Engineer: What is the target, and where does the antibody sit?

Analyst: It is uS9, a protein of the small ribosomal subunit. The antibody Fv is modelled against a largely helical surface and its neighboring loops. Every structure here, and every gain, loss or tie, is computed rather than measured.

Engineer: The target sequence is: MAENQYYGTGRRKSSAARVFIKPGNGKIVINQRSLEQYFGRETARMVVRQPLELVDMVEKLDLYITVKGGGISGQAGAIRHGITRALMEYDESLRGELRKAGFVTRDARQVERKKVGLRKARRRPQFSKR

The starting antibody, numbered sequentially along each chain, is: VH: EVKLVESGGGLVKPGGSLKLSCAASGFTVSNYRMSWIRQTPEKRLEWVATISRWLGLTYYPDSVKGRFTISKDNARNTLYLQMSSLRSGDTALYYCTRSREGLNALDVWGQGTTVTVSS VL: DVLMTQTPLSLPVSLGDQASISCRSSQSSQNGNLNNFLEWYLQKPGQSPKLLIYKVSNRFSGVPDRFSGSGSGTDFTLKISRVEAEDLGVYYCFQSFRATKTFGSGTKLEIK

The predicted pose of the binder on its target:
Amino acid sequence: MAENQYYGTGRRKSSAARVFIKPGNGKIVINQRSLEQYFGRETARMVVRQPLELVDMVEKLDLYITVKGGGISGQAGAIRHGITRALMEYDESLRGELRKAGFVTRDARQVERKKVGLRKARRRPQFSKR
Amino acid sequence: EVKLVESGGGLVKPGGSLKLSCAASGFTVSNYRMSWIRQTPEKRLEWVATISRWLGLTYYPDSVKGRFTISKDNARNTLYLQMSSLRSGDTALYYCTRSREGLNALDVWGQGTTVTVSS
Amino acid sequence: DVLMTQTPLSLPVSLGDQASISCRSSQSSQNGNLNNFLEWYLQKPGQSPKLLIYKVSNRFSGVPDRFSGSGSGTDFTLKISRVEAEDLGVYYCFQSFRATKTFGSGTKLEIK
Repeated sequence: MAENQYYGTGRRKSSAARVFIKPGNGKIVINQRSLEQYFGRETARMVVRQPLELVDMVEKLDLYITVKGGGISGQAGAIRHGITRALMEYDESLRGELRKAGFVTRDARQVERKKVGLRKARRRPQFSKR
Repeated sequence: EVKLVESGGGLVKPGGSLKLSCAASGFTVSNYRMSWIRQTPEKRLEWVATISRWLGLTYYPDSVKGRFTISKDNARNTLYLQMSSLRSGDTALYYCTRSREGLNALDVWGQGTTVTVSS
Repeated sequence: DVLMTQTPLSLPVSLGDQASISCRSSQSSQNGNLNNFLEWYLQKPGQSPKLLIYKVSNRFSGVPDRFSGSGSGTDFTLKISRVEAEDLGVYYCFQSFRATKTFGSGTKLEIK
């Protein structure tokens, strides 16, 4: 059976991340390096792991991530945001827990508030649907 | 040799409290997701608690949430289960378990410690 | 949450028979991939449960090849091609959805 790949983007400060997830064994690759090779700082690695541990998916998914711009904390936050959005694409029932923990927010921009009289608009389409 | 040894079980009255311990050898508990599983007198297996590897997040089924607390002491390499407000339905053999890194399965089980809740 | 229904609850066999145990989940994920973390455990008399199969069909280290797991979606099967005396005991399926983890009711494999 072919396995799907699920996608999410994230932003924090000047950092942008693209996150692809698929079923796996807990592999995390960032810009072609392991999580430990890419982030030497433990706090950044923990930020990346937060949404996965929250929903108990650390050892169930492989993640392939590209990130650019900003510094270490911005990149880790962008990645967390992207992981969170990819997780919701993978399984929508995860949304409540992820939102309660504050991982769903896209606070760096208040773009949806600028539109008077409109419901919240999604900024990015979902890419992993078949 | 990888091993888990539970202790602290016993007879307790309803409403009582009890703290179970699980001593680990051959590995470091802080490096693994750890869980408590119990087996009822009817031989059903029930998940009771999990503590996550990296962030120490804790998870419980509704049947024990608010009454049971899983924790670990990395210095003593020991996992704990603090139980309170015990009910007759909590009577079981309590197993300490480890999830193997990268496998997401319970690959090491202790021998269990018996908790009996009886008036 | 997820309920795991095992059938049969008791399975009497003769040595050398094939045995088949079913496990059915009350819930599937949108894409079915979460159900791929289905495990089988064997508890022999007087022992703790032991891992047999992980991720539906992968045998754990030291598990004989007469054990095989299969299934997808909500329906899973453990098969034993030629039952031996050491295979007797209670078999449990187990599925972990997010932070919710559920064992099946158990199937006792015993001699006729």

What touches what?

Analyst: Heavy CDR-H2 gathers around target E53, while heavy R33 and light K101 form salt bridges with target D56. The light chain also reaches target K60 and the region from Y90 to L94.

Engineer: What does light S96->K do in the first trial?

Analyst: Predicted affinity decreases. This CDR-L3 serine hydrogen-bonds to target K60 through both backbone and side chain, and lysine keeps only the backbone bond. Placing a positive charge beside K60 probably hurts too. Heavy N104 gains contact with target E59, but the starting design remains the incumbent, our best so far.

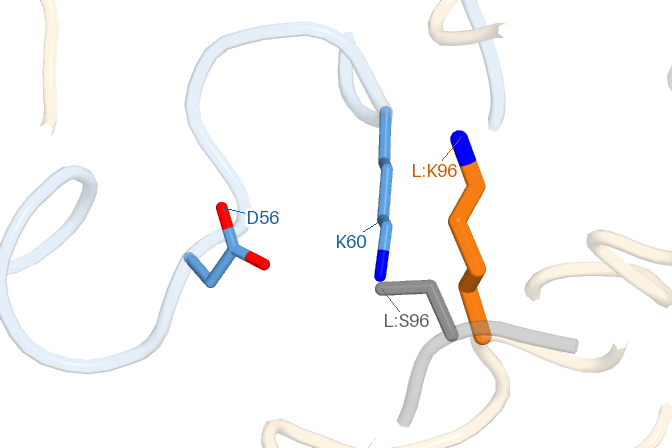
Light S96->K near target D56 and K60, with the old side chain gray, the new one orange and target residues blue. Each close-up shows one of several predicted models, with close polar atoms joined by dashes; the text counts only contacts that most of the models share.

Engineer: And light F37->L, in CDR-L1?

Analyst: It is predicted to bind much worse and is dropped. Phenylalanine rests against target K60, whereas the leucine variant cannot be placed reliably. A flat aromatic ring may support the long lysine side chain better than a smaller, branched group.

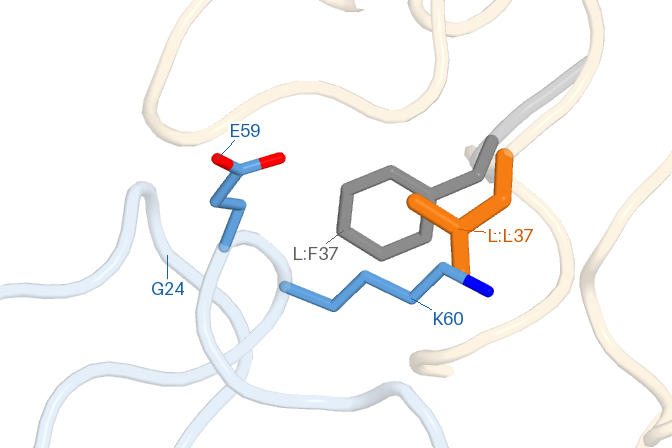
Light F37->L, laid onto the earlier pose, with target G24, E59 and K60.

Engineer: What about light A99->R?

Analyst: Predicted affinity increases, making this the incumbent. The CDR-L3 alanine has no lasting contact, but arginine lies along target V55 and D56 and forms a salt bridge with E97. Its reach and charge seem to suit this acidic patch, outweighing the loss of light N33's contact with target Y90 and light S96's side-chain bond to target K60.

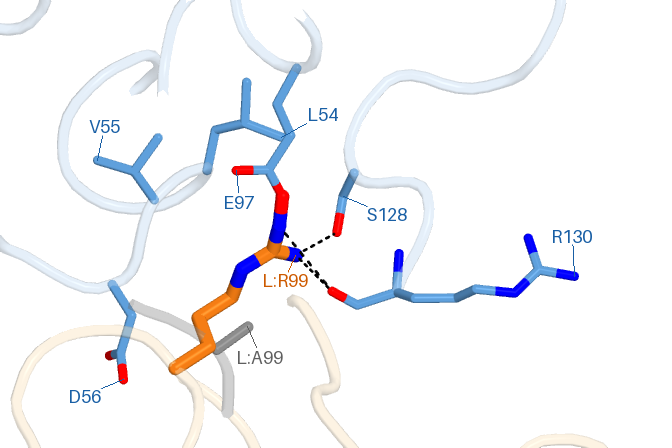
Light A99->R with target residues including V55, D56 and E97.

Engineer: How does heavy E101->H compare?

Analyst: Predicted affinity is essentially unchanged, so the incumbent stays. Neither residue engages the target steadily from this CDR-H3 position. Light R99 loses contact with target V55 at no evident cost.

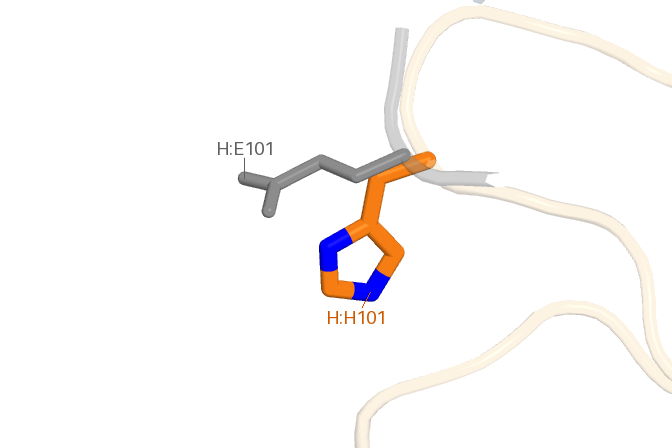
Heavy E101->H, with no target residue close enough to draw.

Engineer: And heavy L103->P, in the same loop?

Analyst: It is predicted to bind about as well and is not kept. Leucine only grazes target E59 and proline makes no regular contact, so there seems little to lose.

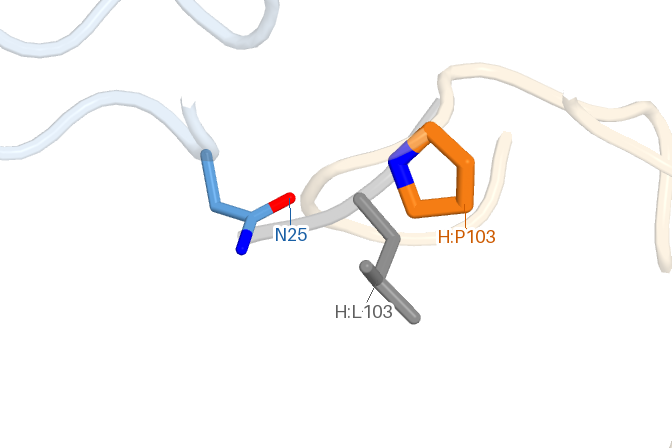
Heavy L103->P with target N25.

Engineer: What happens with light G32->K?

Analyst: This mutation is predicted to stabilize the complex and joins the incumbent. Neither glycine nor lysine holds a contact from this CDR-L1 position, so the contacts do not explain the gain.

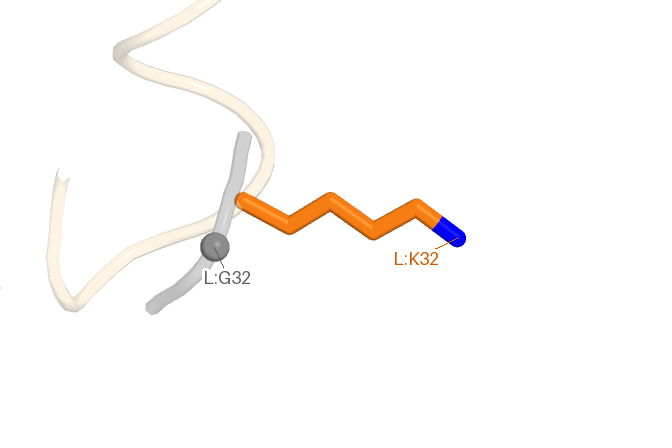
Light G32->K, with no target residue within drawing range.

Engineer: What about heavy L55->D together with light L34->N?

Analyst: Predicted affinity decreases sharply, and both are discarded. In the incumbent, heavy L55 nestles against target M46, Q50 and E53, with a backbone bond to E53, while light L34 touches target M57, Y90 and D91. The variant has no trustworthy placement. Both mutations make a hydrophobic contact polar, and aspartate brings negative charge near E53, but their effects cannot be separated.

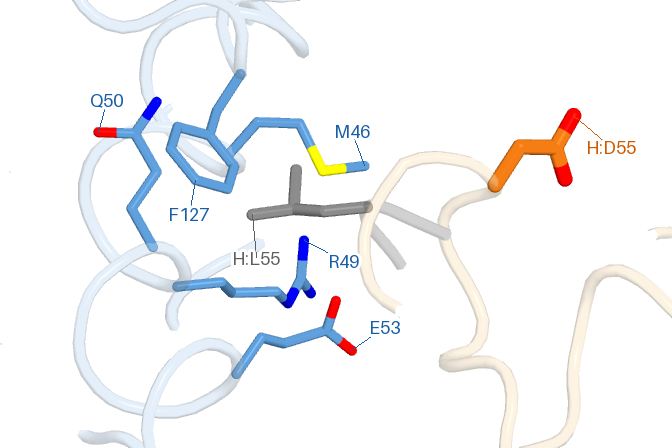
Heavy L55->D, laid onto the earlier pose, with target M46, R49, Q50 and E53.

Engineer: And heavy L55->G alone?

Analyst: It is predicted to destabilize the complex greatly, so leucine stays. Again the binding arrangement is uncertain. Glycine adds no charge, which suggests that losing leucine's bulk against target M46, Q50 and E53 is damaging in itself, although extra loop flexibility could contribute.

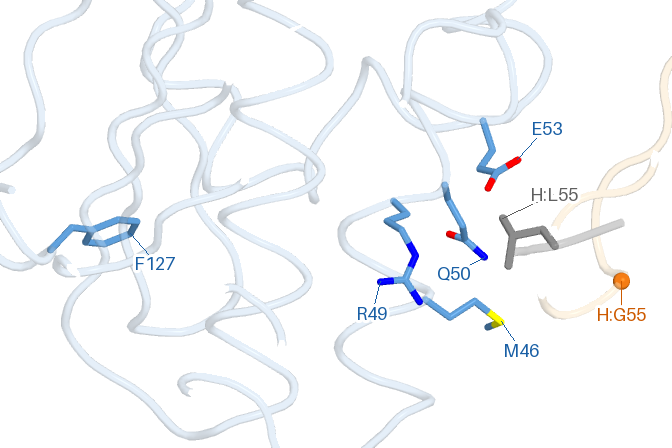
Heavy L55->G with target M46, R49, Q50 and E53.

Engineer: How do heavy Y59->K and light N36->D fare together?

Analyst: The pair is predicted to bind far worse and is set aside. Heavy Y59 bonds to the backbone of target E53 and leans on D56, whereas lysine bonds to the L54 backbone and forms a salt bridge with D56. Light position 36 goes from no steady contact to brushing target K60.

The antibody also shifts, separating heavy G102 from target E59, light K55 from target N25, and light R99 from target D56. The new salt bridge apparently cannot offset this, though neither mutation can be singled out.

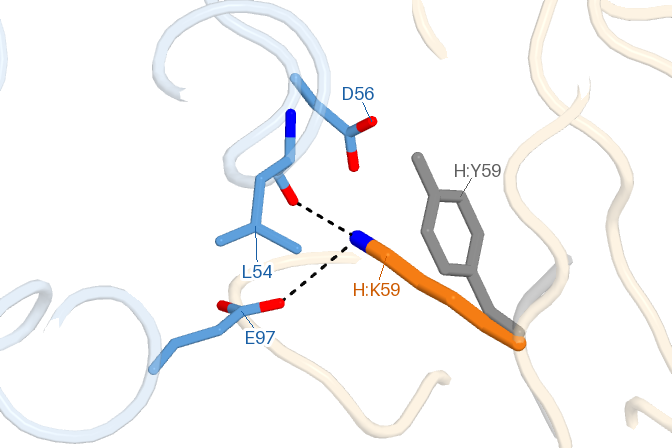
Heavy Y59->K, with the old binder laid onto the new pose, near target L54, D56 and E97.

Engineer: What of heavy S52->T with light F37->D?

Analyst: Predicted affinity decreases, leaving the incumbent in place. Threonine keeps serine's hydrogen bond to target E53 and adds close contact there. Aspartate still touches target K60 and adds a salt bridge, which may partly substitute for the ring. Heavy R33 gains a salt bridge with target E59, while heavy G102 loses its backbone bond to that residue. These contacts do not clearly explain the decline or identify its source.

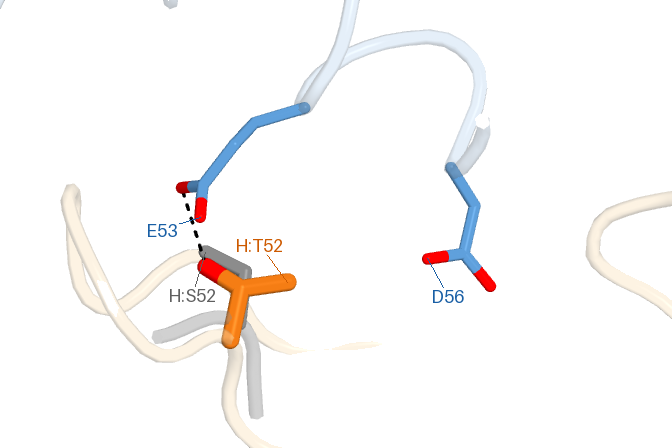
Heavy S52->T with target E53 and D56.

Engineer: And heavy R33->Y with heavy R53->Y?

Analyst: They are predicted to destabilize the complex severely and are not retained. In the incumbent, heavy R33 in CDR-H1 pairs with target D56, and heavy R53 bonds to target E53 through its backbone. The variant cannot be positioned with confidence. Removing positive charge opposite an acidic surface is a plausible cause, but either mutation could be responsible.

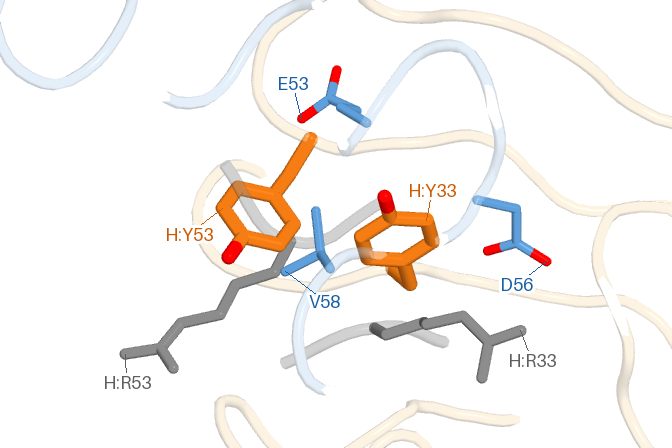
Heavy R33->Y and R53->Y with target E53, D56 and V58.

Engineer: What about heavy L57->I with heavy E101->P?

Analyst: This design is predicted to bind better and becomes the incumbent. Isoleucine preserves leucine's contacts with target E53 and L54, and proline, like the incumbent's glutamate, only skims target E59. The differences appear elsewhere: light Q30 and N31 settle against target D91, with N31 adding a backbone bond, while light K55 releases target N25 and light R99 releases target D56. A subtle reseating may explain the gain, but neither mutation earns the credit alone.

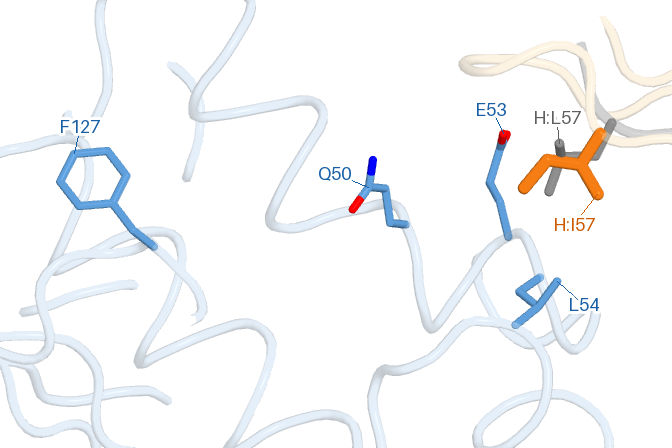
Heavy L57->I with target Q50, E53, L54 and F127.

Engineer: And heavy S52->K?

Analyst: Predicted affinity decreases steeply, so serine stays. It sits snugly against target E53 and hydrogen-bonds to it, while the lysine variant yields no dependable model of the complex. Threonine preserves that bond, so lysine is probably too long here, despite its complementary charge.

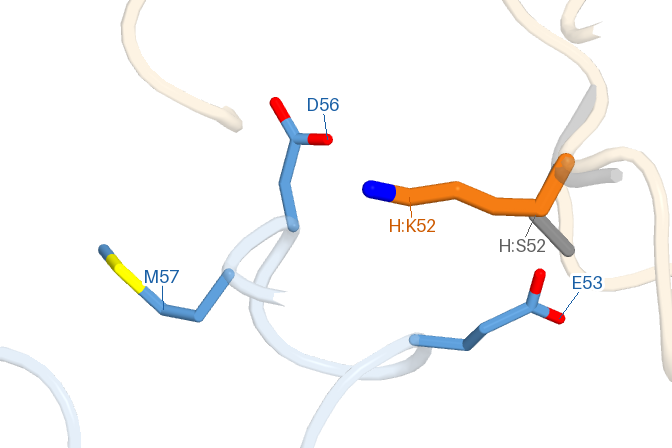
Heavy S52->K, laid onto the earlier pose, with target E53, D56 and M57.

Engineer: What does light N31->F do?

Analyst: It is predicted to bind worse and is not adopted. This CDR-L1 asparagine lies against target Y90 and D91, hydrogen-bonding to Y6, to the Y90 backbone and, through its own backbone, to D91. Phenylalanine keeps none of this, presumably because a bulky ring cannot replace the amide. Light Q30 also loses its hold on target D91 and E92, and a new backbone bond from light R98 to target K60 does not compensate.

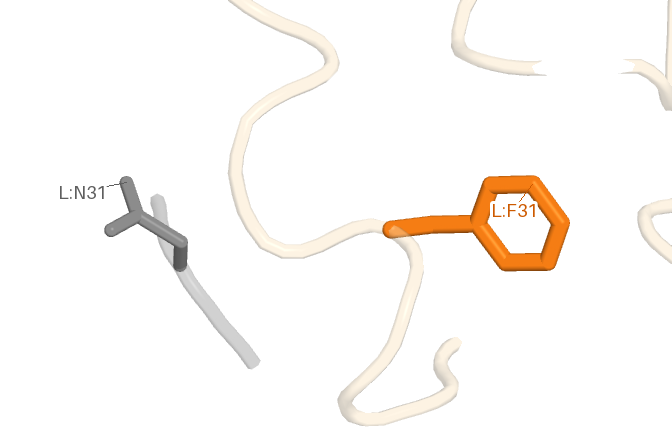
Light N31->F, with the old binder laid onto the new pose and no target residue near enough to draw.

Engineer: Which design is best overall?

Analyst: The one carrying light G32->K and A99->R with heavy L57->I and E101->P. It is predicted to bind far better than the start, with a confidently modelled interface.

Its sequence is: VH: EVKLVESGGGLVKPGGSLKLSCAASGFTVSNYRMSWIRQTPEKRLEWVATISRWLGITYYPDSVKGRFTISKDNARNTLYLQMSSLRSGDTALYYCTRSRPGLNALDVWGQGTTVTVSS VL: DVLMTQTPLSLPVSLGDQASISCRSSQSSQNKNLNNFLEWYLQKPGQSPKLLIYKVSNRFSGVPDRFSGSGSGTDFTLKISRVEAEDLGVYYCFQSFRRTKTFGSGTKLEIK

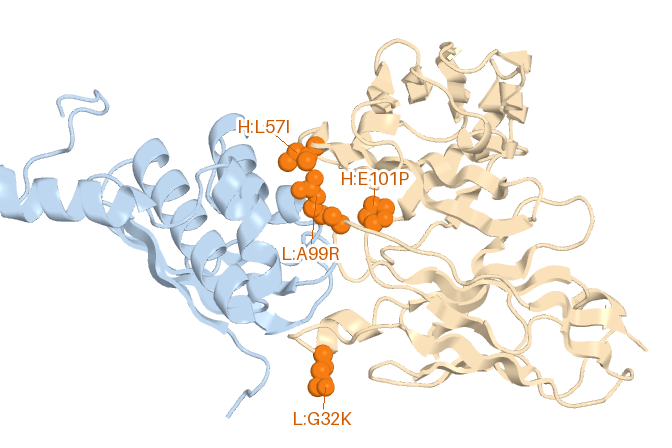
The final complex, with the target pale blue, the binder pale orange and side chains that differ from the start as orange spheres.

Engineer: So what does this target want from a binder?

Analyst: Around target M46 to L54, the predictions favor a small hydroxyl at heavy 52 and hydrophobic bulk at heavy 55, and the best design also keeps heavy W54, I57 and Y59 there. Acidic target D56 and E97 are met by positive side chains: heavy R33 and light K101 for the former, light R99 for the latter. Target K60 suits an aromatic ring at light 37 and a small neutral residue at light 96. Near target Y90 and D91, the amide of light N31 is favored, alongside light Q30 and L34.

The predictions argue against lysine at heavy 52 or light 96, stripping heavy L55 of its side chain, and swapping light N31 for a ring. They also caution against counting on a new salt bridge when established contacts are lost along with it.